# Side-chain swaps in an antibody Fv against a YlxR domain protein

Target, the YlxR domain-containing protein from Helcobacillus: MTDEASNRPIRTCVGCRTQDIRDQLVRVVRGPSAEGEPPAVRLDETRTAPGRGAWIHPDQQCIAAALKRGGFSRAFKGRVDITGLEAQLRARVNPSQGTEPPLEAGRTPMEIR

Starting Fv, numbered sequentially along each chain: VH: EVKLEESGGGLVQPGGSMKLSCAASGFKASDIDIDWVRQSPEKGLEWVAEIYEGDDSSAIHYAESVKGRFTVSRDDSKSSVYLQMNSLRAEDTGIYYCSGKYGDYWGQGTLVTVSA VL: QVVLTQSPGIMSASPGEKVTITCSASSSVFEMYWFQQKPGTSPKLWIYSTSNLASGVPARFRGSGSGTSYSLTISRMEAEDAATYYCQQYDNDKTTFGGGTKLEIK

The predicted pose of the binder on its target:
Amino acid sequence: MTDEASNRPIRTCVGCRTQDIRDQLVRVVRGPSAEGEPPAVRLDETRTAPGRGAWIHPDQQCIAAALKRGGFSRAFKGRVDITGLEAQLRARVNPSQGTEPPLEAGRTPMEIR
Amino acid sequence: EVKLEESGGGLVQPGGSMKLSCAASGFKASDIDIDWVRQSPEKGLEWVAEIYEGDDSSAIHYAESVKGRFTVSRDDSKSSVYLQMNSLRAEDTGIYYCSGKYGDYWGQGTLVTVSA
Amino acid sequence: QVVLTQSPGIMSASPGEKVTITCSASSSVFEMYWFQQKPGTSPKLWIYSTSNLASGVPARFRGSGSGTSYSLTISRMEAEDAATYYCQQYDNDKTTFGGGTKLEIK
């Protein structure tokens, strides 16, 4: 029985535009910009970076939708440099996703729960 | 589905104050980005202010035309974002909308009339 | 700040006519959003990221453009398309809208 699930923060995925609990999403933030260049964006793995964030499901469909539709630029209200972001996001998708059994004991170095 | 509803508009004299509400049914106000946008015949659509999700006070920004006079706040227990408008001027007259940051949901608007 | 100039301000079209509404930016912008608004209602997202139709928008609508020049096109005017259309840009955290184009049916 998890009353905590109803109290968890909710964010909107930039890819699919639906709401989900924050723990299901990855936060992306702007970094410093070089003069004359759009700011680079990066994953905020600890969710502690200040300022405006964008949130995305770490799955193939949402990543593709966000990149195709310019969703990160809209989320940040400005041009952003997404070079390298696609690779970082796709690396967070399970590497065996295309072949996947969903749960396999012993594949995780640490057993949680 | 996010549903937004504005309220609190009406008639007010110049120099007066008014507080608008934006109710975000089914969500805490801190969970979604909200823009305030106003519309008048003279200026058309004009962005006014934003508040984006989270608890950080830096999540609130204002158009230069309203900075220092308007204040955005929110109350998660009421699923609402507020726009406190002080020192109102005739040019603040218009229909005030709250909108999501992607533009895909808008409230119905509330009319503010600042009589000269 | 970027000024968006829509042209024409008002136009009429007969059913079946091709309609083109333009939005000119005072400086280059990344992309354009379009909103439809009918009297007594709030704006509705119509076209996002220059060329993508919002959910429920008929396929006869098209968005295009780049830099300083953008357009919304209706391949065959329908009576329900009569509305005011607004363009919007958001570059450099500074959201601005065009003045609107009122499209009427003949």

All structures, and whether each change helped or hurt binding, were predicted by computation and never checked by measurement.

## The third loops around target Arg74

Round 1 combined heavy-chain Y102M with light-chain Y90T. Tyr102 had packed against target Val14, Arg17, Arg74 and Ala75, and Tyr90 against target Ser73, Arg74 and Lys77. The predicted effect was negative. Met102 reached only target Arg74 and Lys77, and Thr90 only Lys77. Removing both rings probably left the target helix less well covered, though neither swap could be blamed individually.

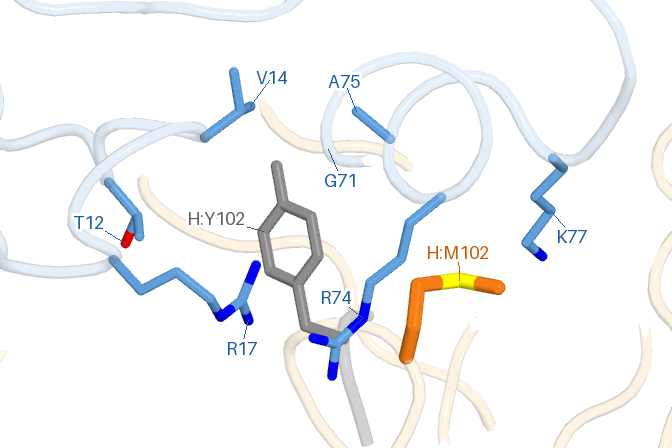
Heavy-chain Y102M near target Arg17, Arg74 and Ala75, with the old side chain gray, the new one orange and target residues blue. Here and below, any dashes link polar atoms that lie close in one sampled model; the text counts only contacts that most of the models share.

Round 2 tried light-chain Q88S/D91G. Gln88 had hydrogen-bonded to target Arg74, while Asp91 only grazed target Lys77, Gly78 and Arg79. The predicted effect was strongly negative, and no reliable binding pose emerged. A shorter reach toward Arg74, lost negative charge or a floppier loop could each have contributed.

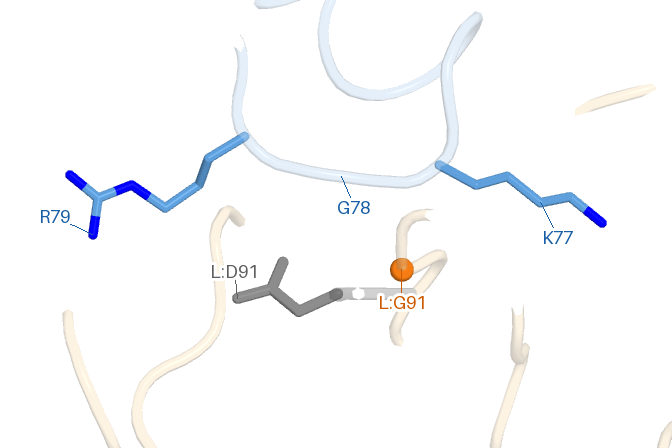
Light-chain D91G, overlaid on the incumbent's pose, beside target Lys77, Gly78 and Arg79.

## Heavy-chain Glu53 and the Arg74 region

In round 3, heavy-chain E53D shortened a glutamate that packed and formed a salt bridge with target Arg11 and hydrogen-bonded to target Trp55. The predicted effect was neutral, so the incumbent stayed. Asp53 kept the Arg11 contacts and lost the Trp55 bond, suggesting that this bond was dispensable.

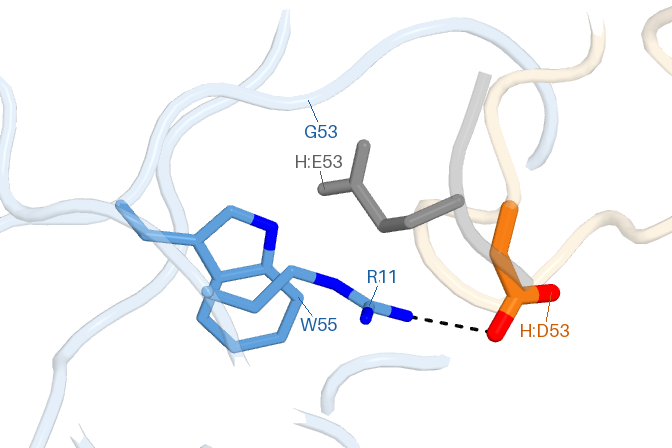
Heavy-chain E53D with target Arg11, Gly53 and Trp55.

Round 4 paired heavy-chain G103A with light-chain Y90R. Gly103 had brushed target Arg74, and Tyr90 lay against target Ser73, Arg74 and Lys77. The predicted effect was sharply negative, with no dependable pose. An arginine among basic residues would be expected to meet repulsion, but alanine may also have crowded or strained the heavy-chain loop.

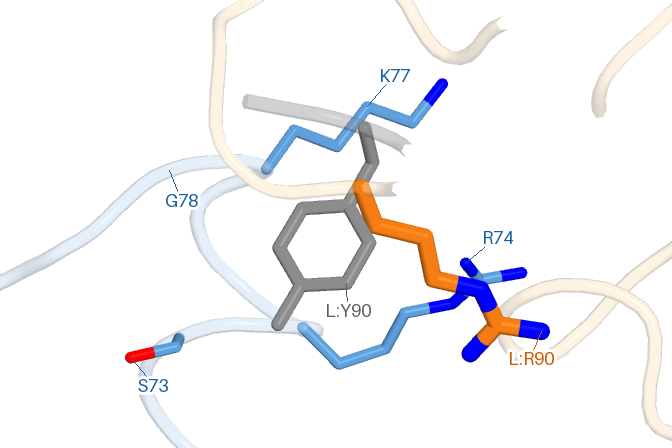
Light-chain Y90R, overlaid on the incumbent's pose, among target Ser73, Arg74 and Lys77.

Round 5 returned to the glutamate facing target Arg11 and Trp55 with heavy-chain E53L. This lone swap had a large negative predicted effect, and the complex could not be modelled with confidence. Since aspartate had been tolerated, a branched hydrophobic side chain probably suited this polar, positive spot poorly.

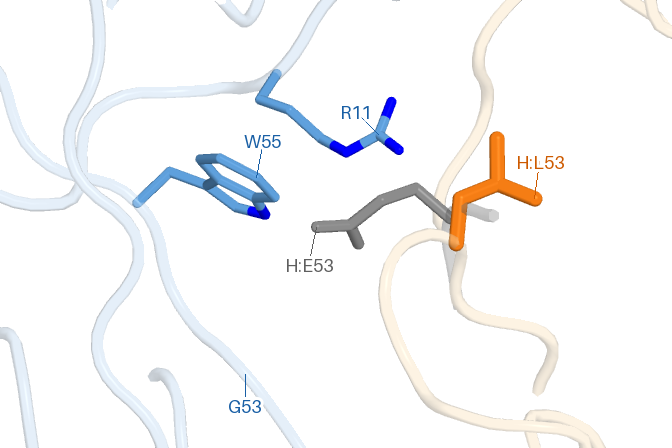
Heavy-chain E53L with target Arg11, Gly53 and Trp55.

## The first loops and light-chain CDR3

Round 6 joined heavy-chain D31S to light-chain N92A. Asp31 had formed a salt bridge with target Arg11, packed on target Ile10 and hydrogen-bonded to its backbone. Asn92 only skimmed target Lys77 and Gly78. The predicted effect was strongly negative. Ser31 made just glancing contact with Ile10 and Arg11, while Ala92 stayed peripheral. The visible loss lay at position 31, but the alanine could have contributed.

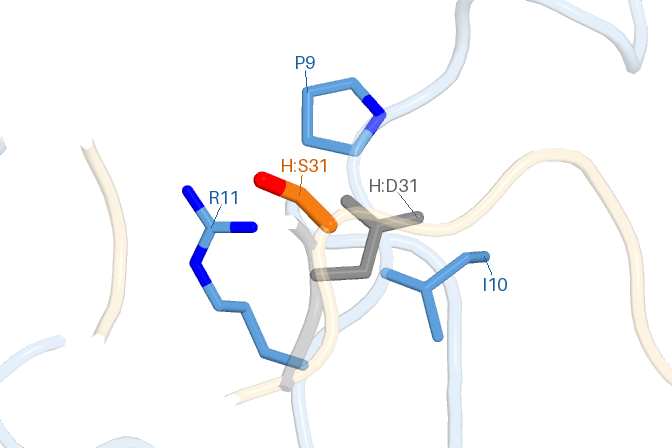
Heavy-chain D31S beside target Pro9, Ile10 and Arg11.

Light-chain D91Y/D93S followed in round 7. Asp91 sat loosely by target Lys77, Gly78 and Arg79, whereas Asp93 formed salt bridges with target Arg30 and Arg52 and a backbone-to-backbone hydrogen bond with Lys77. The predicted effect was heavily negative, leaving no trustworthy pose. Stripping acids from a loop facing so much positive charge was a plausible cause, as was tyrosine's bulk.

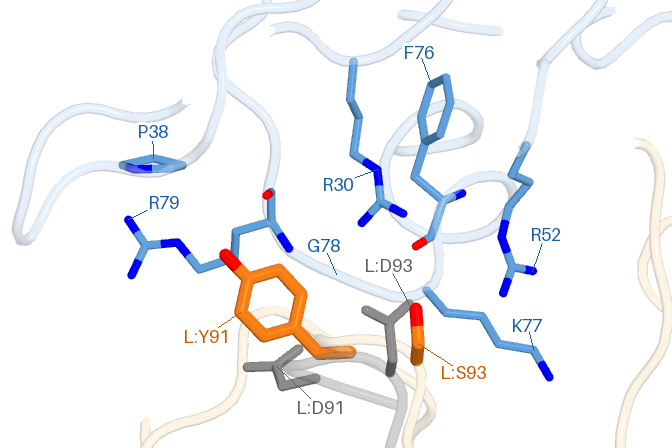
Light-chain D91Y/D93S, overlaid on the incumbent's pose, near target Arg30, Arg52, Lys77 and Arg79.

Round 8 made light-chain E31S, at a residue in only faint contact with target Gly70. The predicted effect was strongly negative, and the pose became uncertain. The contacts did not explain this, although longer-range attraction to the basic target may have mattered.

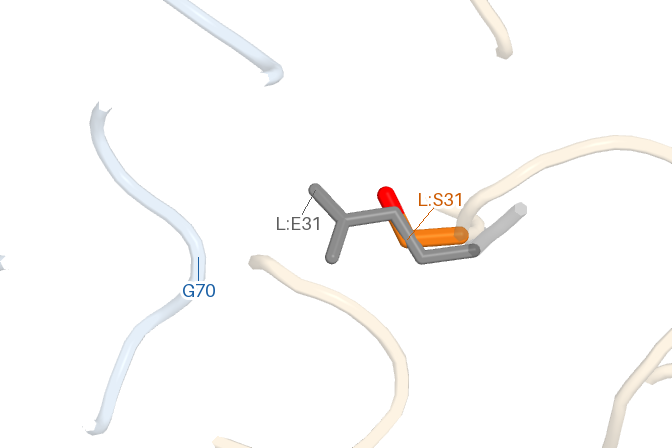
Light-chain E31S, overlaid on the incumbent's pose, near target Gly70.

## Around target Arg17, Arg52 and Lys77

Round 9 tested heavy-chain Y102F/D104E. Tyr102 had rested on target Val14, Arg17, Arg74 and Ala75, and Asp104 formed a salt bridge with Arg17. The pair's predicted effect was large and negative. Phe102 packed on Arg74 and Ala75, and Glu104 bridged both Arg17 and Arg74. However, the pose shifted, and hydrogen bonds from heavy-chain Asp31 to target Ile10 and light-chain Gln88 to target Arg74 disappeared. The local gain apparently came at the cost of overall fit.

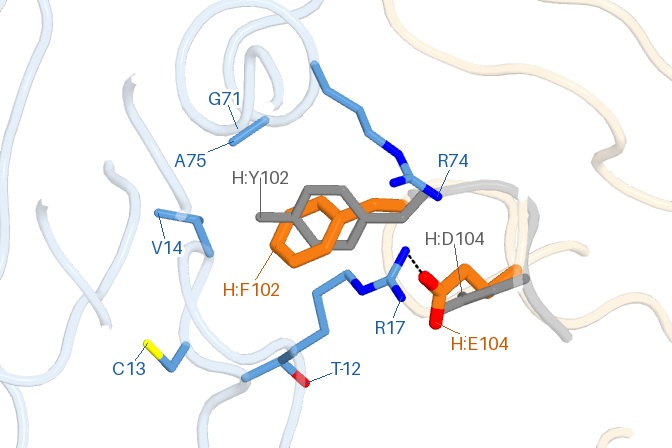
Heavy-chain Y102F/D104E with target Val14, Arg17, Arg74 and Ala75.

Round 10 combined heavy-chain D35S with light-chain D93S. Asp35 had formed a salt bridge with target Lys77, and Asp93 held that lysine's backbone along with target Arg30 and Arg52. The predicted effect was severely negative, with no convincing pose. This basic cluster probably needed acidic partners, though the swaps' shares could not be separated.

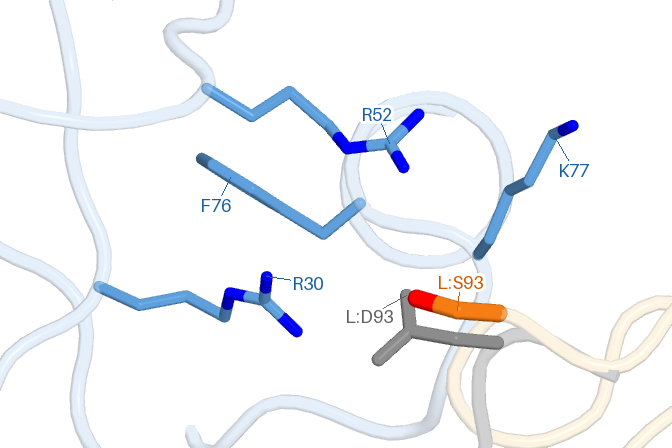
Light-chain D93S, overlaid on the incumbent's pose, with target Arg30, Arg52 and Lys77.

Round 11 applied heavy-chain Y102F alone, removing the hydroxyl from the ring that touched target Val14, Arg17, Arg74 and Ala75. The predicted effect was neutral, and tyrosine was retained. Phe102 packed only on Arg74 and Ala75, which seemed to be enough. This implicated D104E, alone or in combination, in round 9.

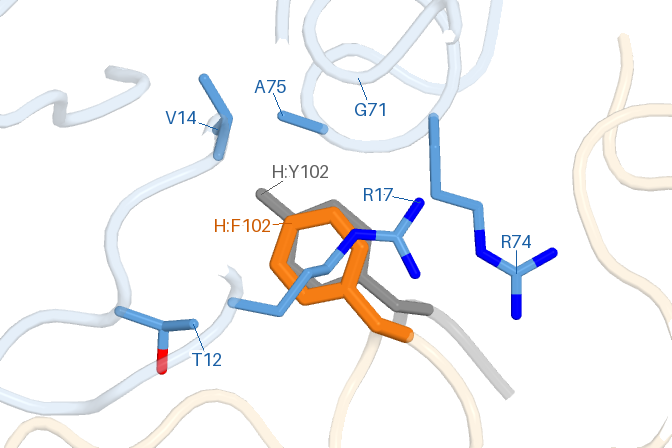
Heavy-chain Y102F with target Val14, Arg17, Arg74 and Ala75.

In round 12, light-chain D93N neutralized the aspartate that engaged target Arg30, Arg52 and the Lys77 backbone. The predicted effect was negative. Asn93 kept no stable target contact, the pose moved, and light-chain Gln88 and heavy-chain Lys101 lost their hydrogen bonds to target Arg74. Because asparagine is nearly the same shape as aspartate, charge was probably what anchored this position.

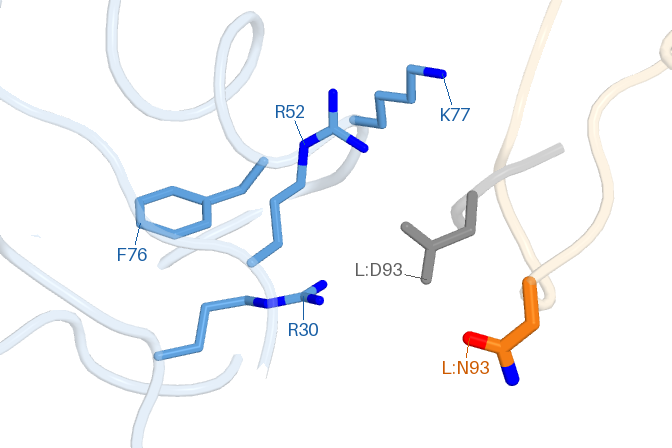
Light-chain D93N with target Arg30, Arg52 and Lys77.

## The heavy-chain loops along target Ile10 to Gln19 and Gly51 to Gly53

Round 13 introduced heavy-chain D56S/K101D into an incumbent that was still the starting design. Asp56 had only brushed target Gly51. Lys101 had packed on target Ala75 and hydrogen-bonded through its backbone to target Arg74. The predicted effect was positive, and this variant became the incumbent.

Ser56 hydrogen-bonded to target Arg27 and the Gly51 and Gly53 backbones. Asp101 packed and hydrogen-bonded with target Thr12 and held target Arg17 by a salt bridge and a backbone hydrogen bond. Heavy-chain Asp33 and Asp104 gained salt bridges to target Arg52 and Arg74, respectively, while light-chain Gln88 lost its bond to Arg74. Reversing the charge near Arg17 plausibly helped, but Ser56 may have shared the credit.

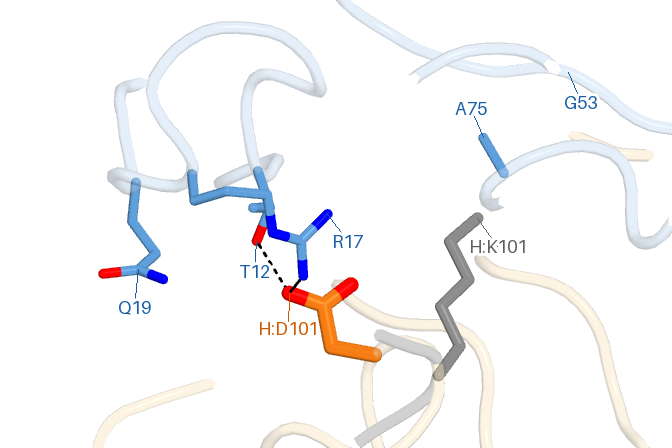
Heavy-chain K101D with target Thr12, Arg17, Gln19 and Ala75.

Round 14 made heavy-chain D31S on the new incumbent, where Asp31 still held target Ile10 and Arg11. The predicted effect was negative. Ser31 hydrogen-bonded to the Ile10 backbone and to Arg11 but could not form a salt bridge, and neighboring heavy-chain Phe27 and Lys28 lost touch with target Gln19 and Asn7. Neutral hydrogen bonds seemed an incomplete substitute for the charge.

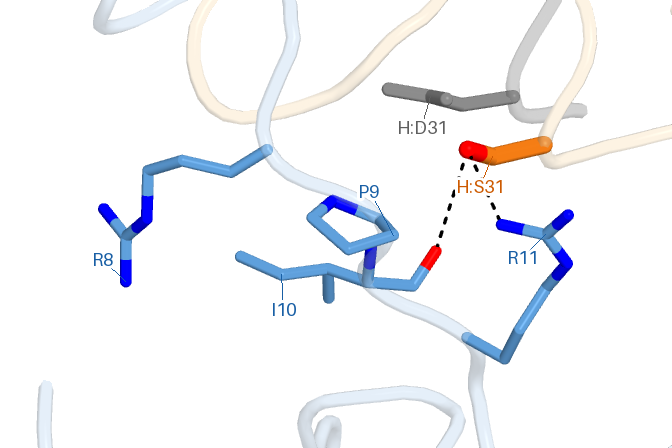
Heavy-chain D31S beside target Arg8, Pro9, Ile10 and Arg11.

Round 15 tried heavy-chain D101R/Y105F. Asp101 had engaged target Thr12 and Arg17, and Tyr105 had hydrogen-bonded to target Gln19. Here the predicted effect was negative. Arg101 still packed on Thr12 and made backbone hydrogen bonds with Arg17, but now placed like charges close together. Phe105 had no lasting contact. Repulsion would fit round 13, although the missing hydroxyl might also have counted.

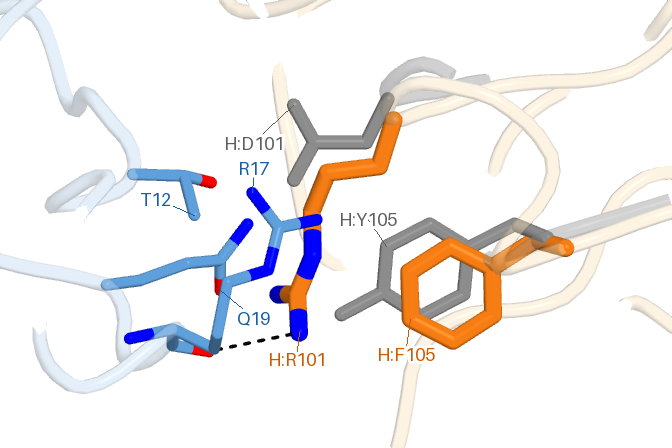
Heavy-chain D101R/Y105F with target Thr12, Arg17 and Gln19.

Round 16 made heavy-chain Y52Q, replacing a tyrosine that packed against and hydrogen-bonded to target Arg52. The predicted effect was positive, and the swap was kept. Gln52 still packed on Arg52 and added a hydrogen bond to the target Gly53 backbone, while heavy-chain Asp33 gained a salt bridge to target Lys77. Heavy-chain Glu53 lost its Arg11 salt bridge and Trp55 bond, and Tyr105 its Gln19 bond. The slimmer, flexible amide may have let the neighboring acids settle against the basic cluster.

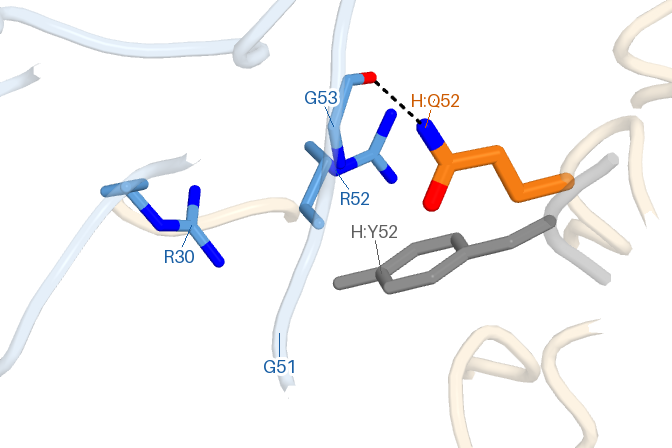
Heavy-chain Y52Q with target Arg30, Gly51, Arg52 and Gly53.

## The whole interface

The best design carried heavy-chain Y52Q/D56S/K101D and an unchanged light chain. Its predicted effect relative to the start was strongly positive, and its interface was modelled with confidence.

Final Fv: VH: EVKLEESGGGLVQPGGSMKLSCAASGFKASDIDIDWVRQSPEKGLEWVAEIQEGDSSSAIHYAESVKGRFTVSRDDSKSSVYLQMNSLRAEDTGIYYCSGDYGDYWGQGTLVTVSA VL: QVVLTQSPGIMSASPGEKVTITCSASSSVFEMYWFQQKPGTSPKLWIYSTSNLASGVPARFRGSGSGTSYSLTISRMEAEDAATYYCQQYDNDKTTFGGGTKLEIK

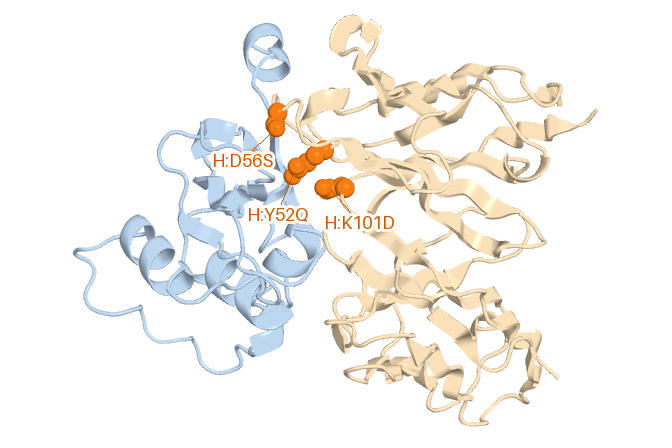
The final complex, with the target pale blue, the binder pale orange and side chains that differ from the start as orange spheres.

The predictions favored well-placed acids against this basic surface. Light-chain Asp93 faced target Arg30 and Arg52, and heavy-chain Asp33, Asp35 and Glu50 gathered around target Lys77 and Arg52. Heavy-chain Asp31 met target Arg11, while Asp101 and Asp104 met target Arg17, with Asp104 also reaching Arg74. Of these, only Asp31 and Asp93 were replaced singly, and both did better charged.

The models also favored an aromatic ring at heavy-chain 102 against target Arg74 and Ala75, and glutamine over tyrosine at heavy-chain 52. Light-chain Phe30, Tyr33 and Tyr90 supplied further packing from target Ser73 to Arg79. Heavy-chain Ser56 was carried along, though its own contribution remained unresolved.

The predictions argued against leucine at heavy-chain 53 and against removing even a peripheral acid such as light-chain Glu31. On the weaker evidence of paired swaps, they also disfavored lengthening heavy-chain Asp104 and placing positive side chains at heavy-chain 101 or light-chain 90.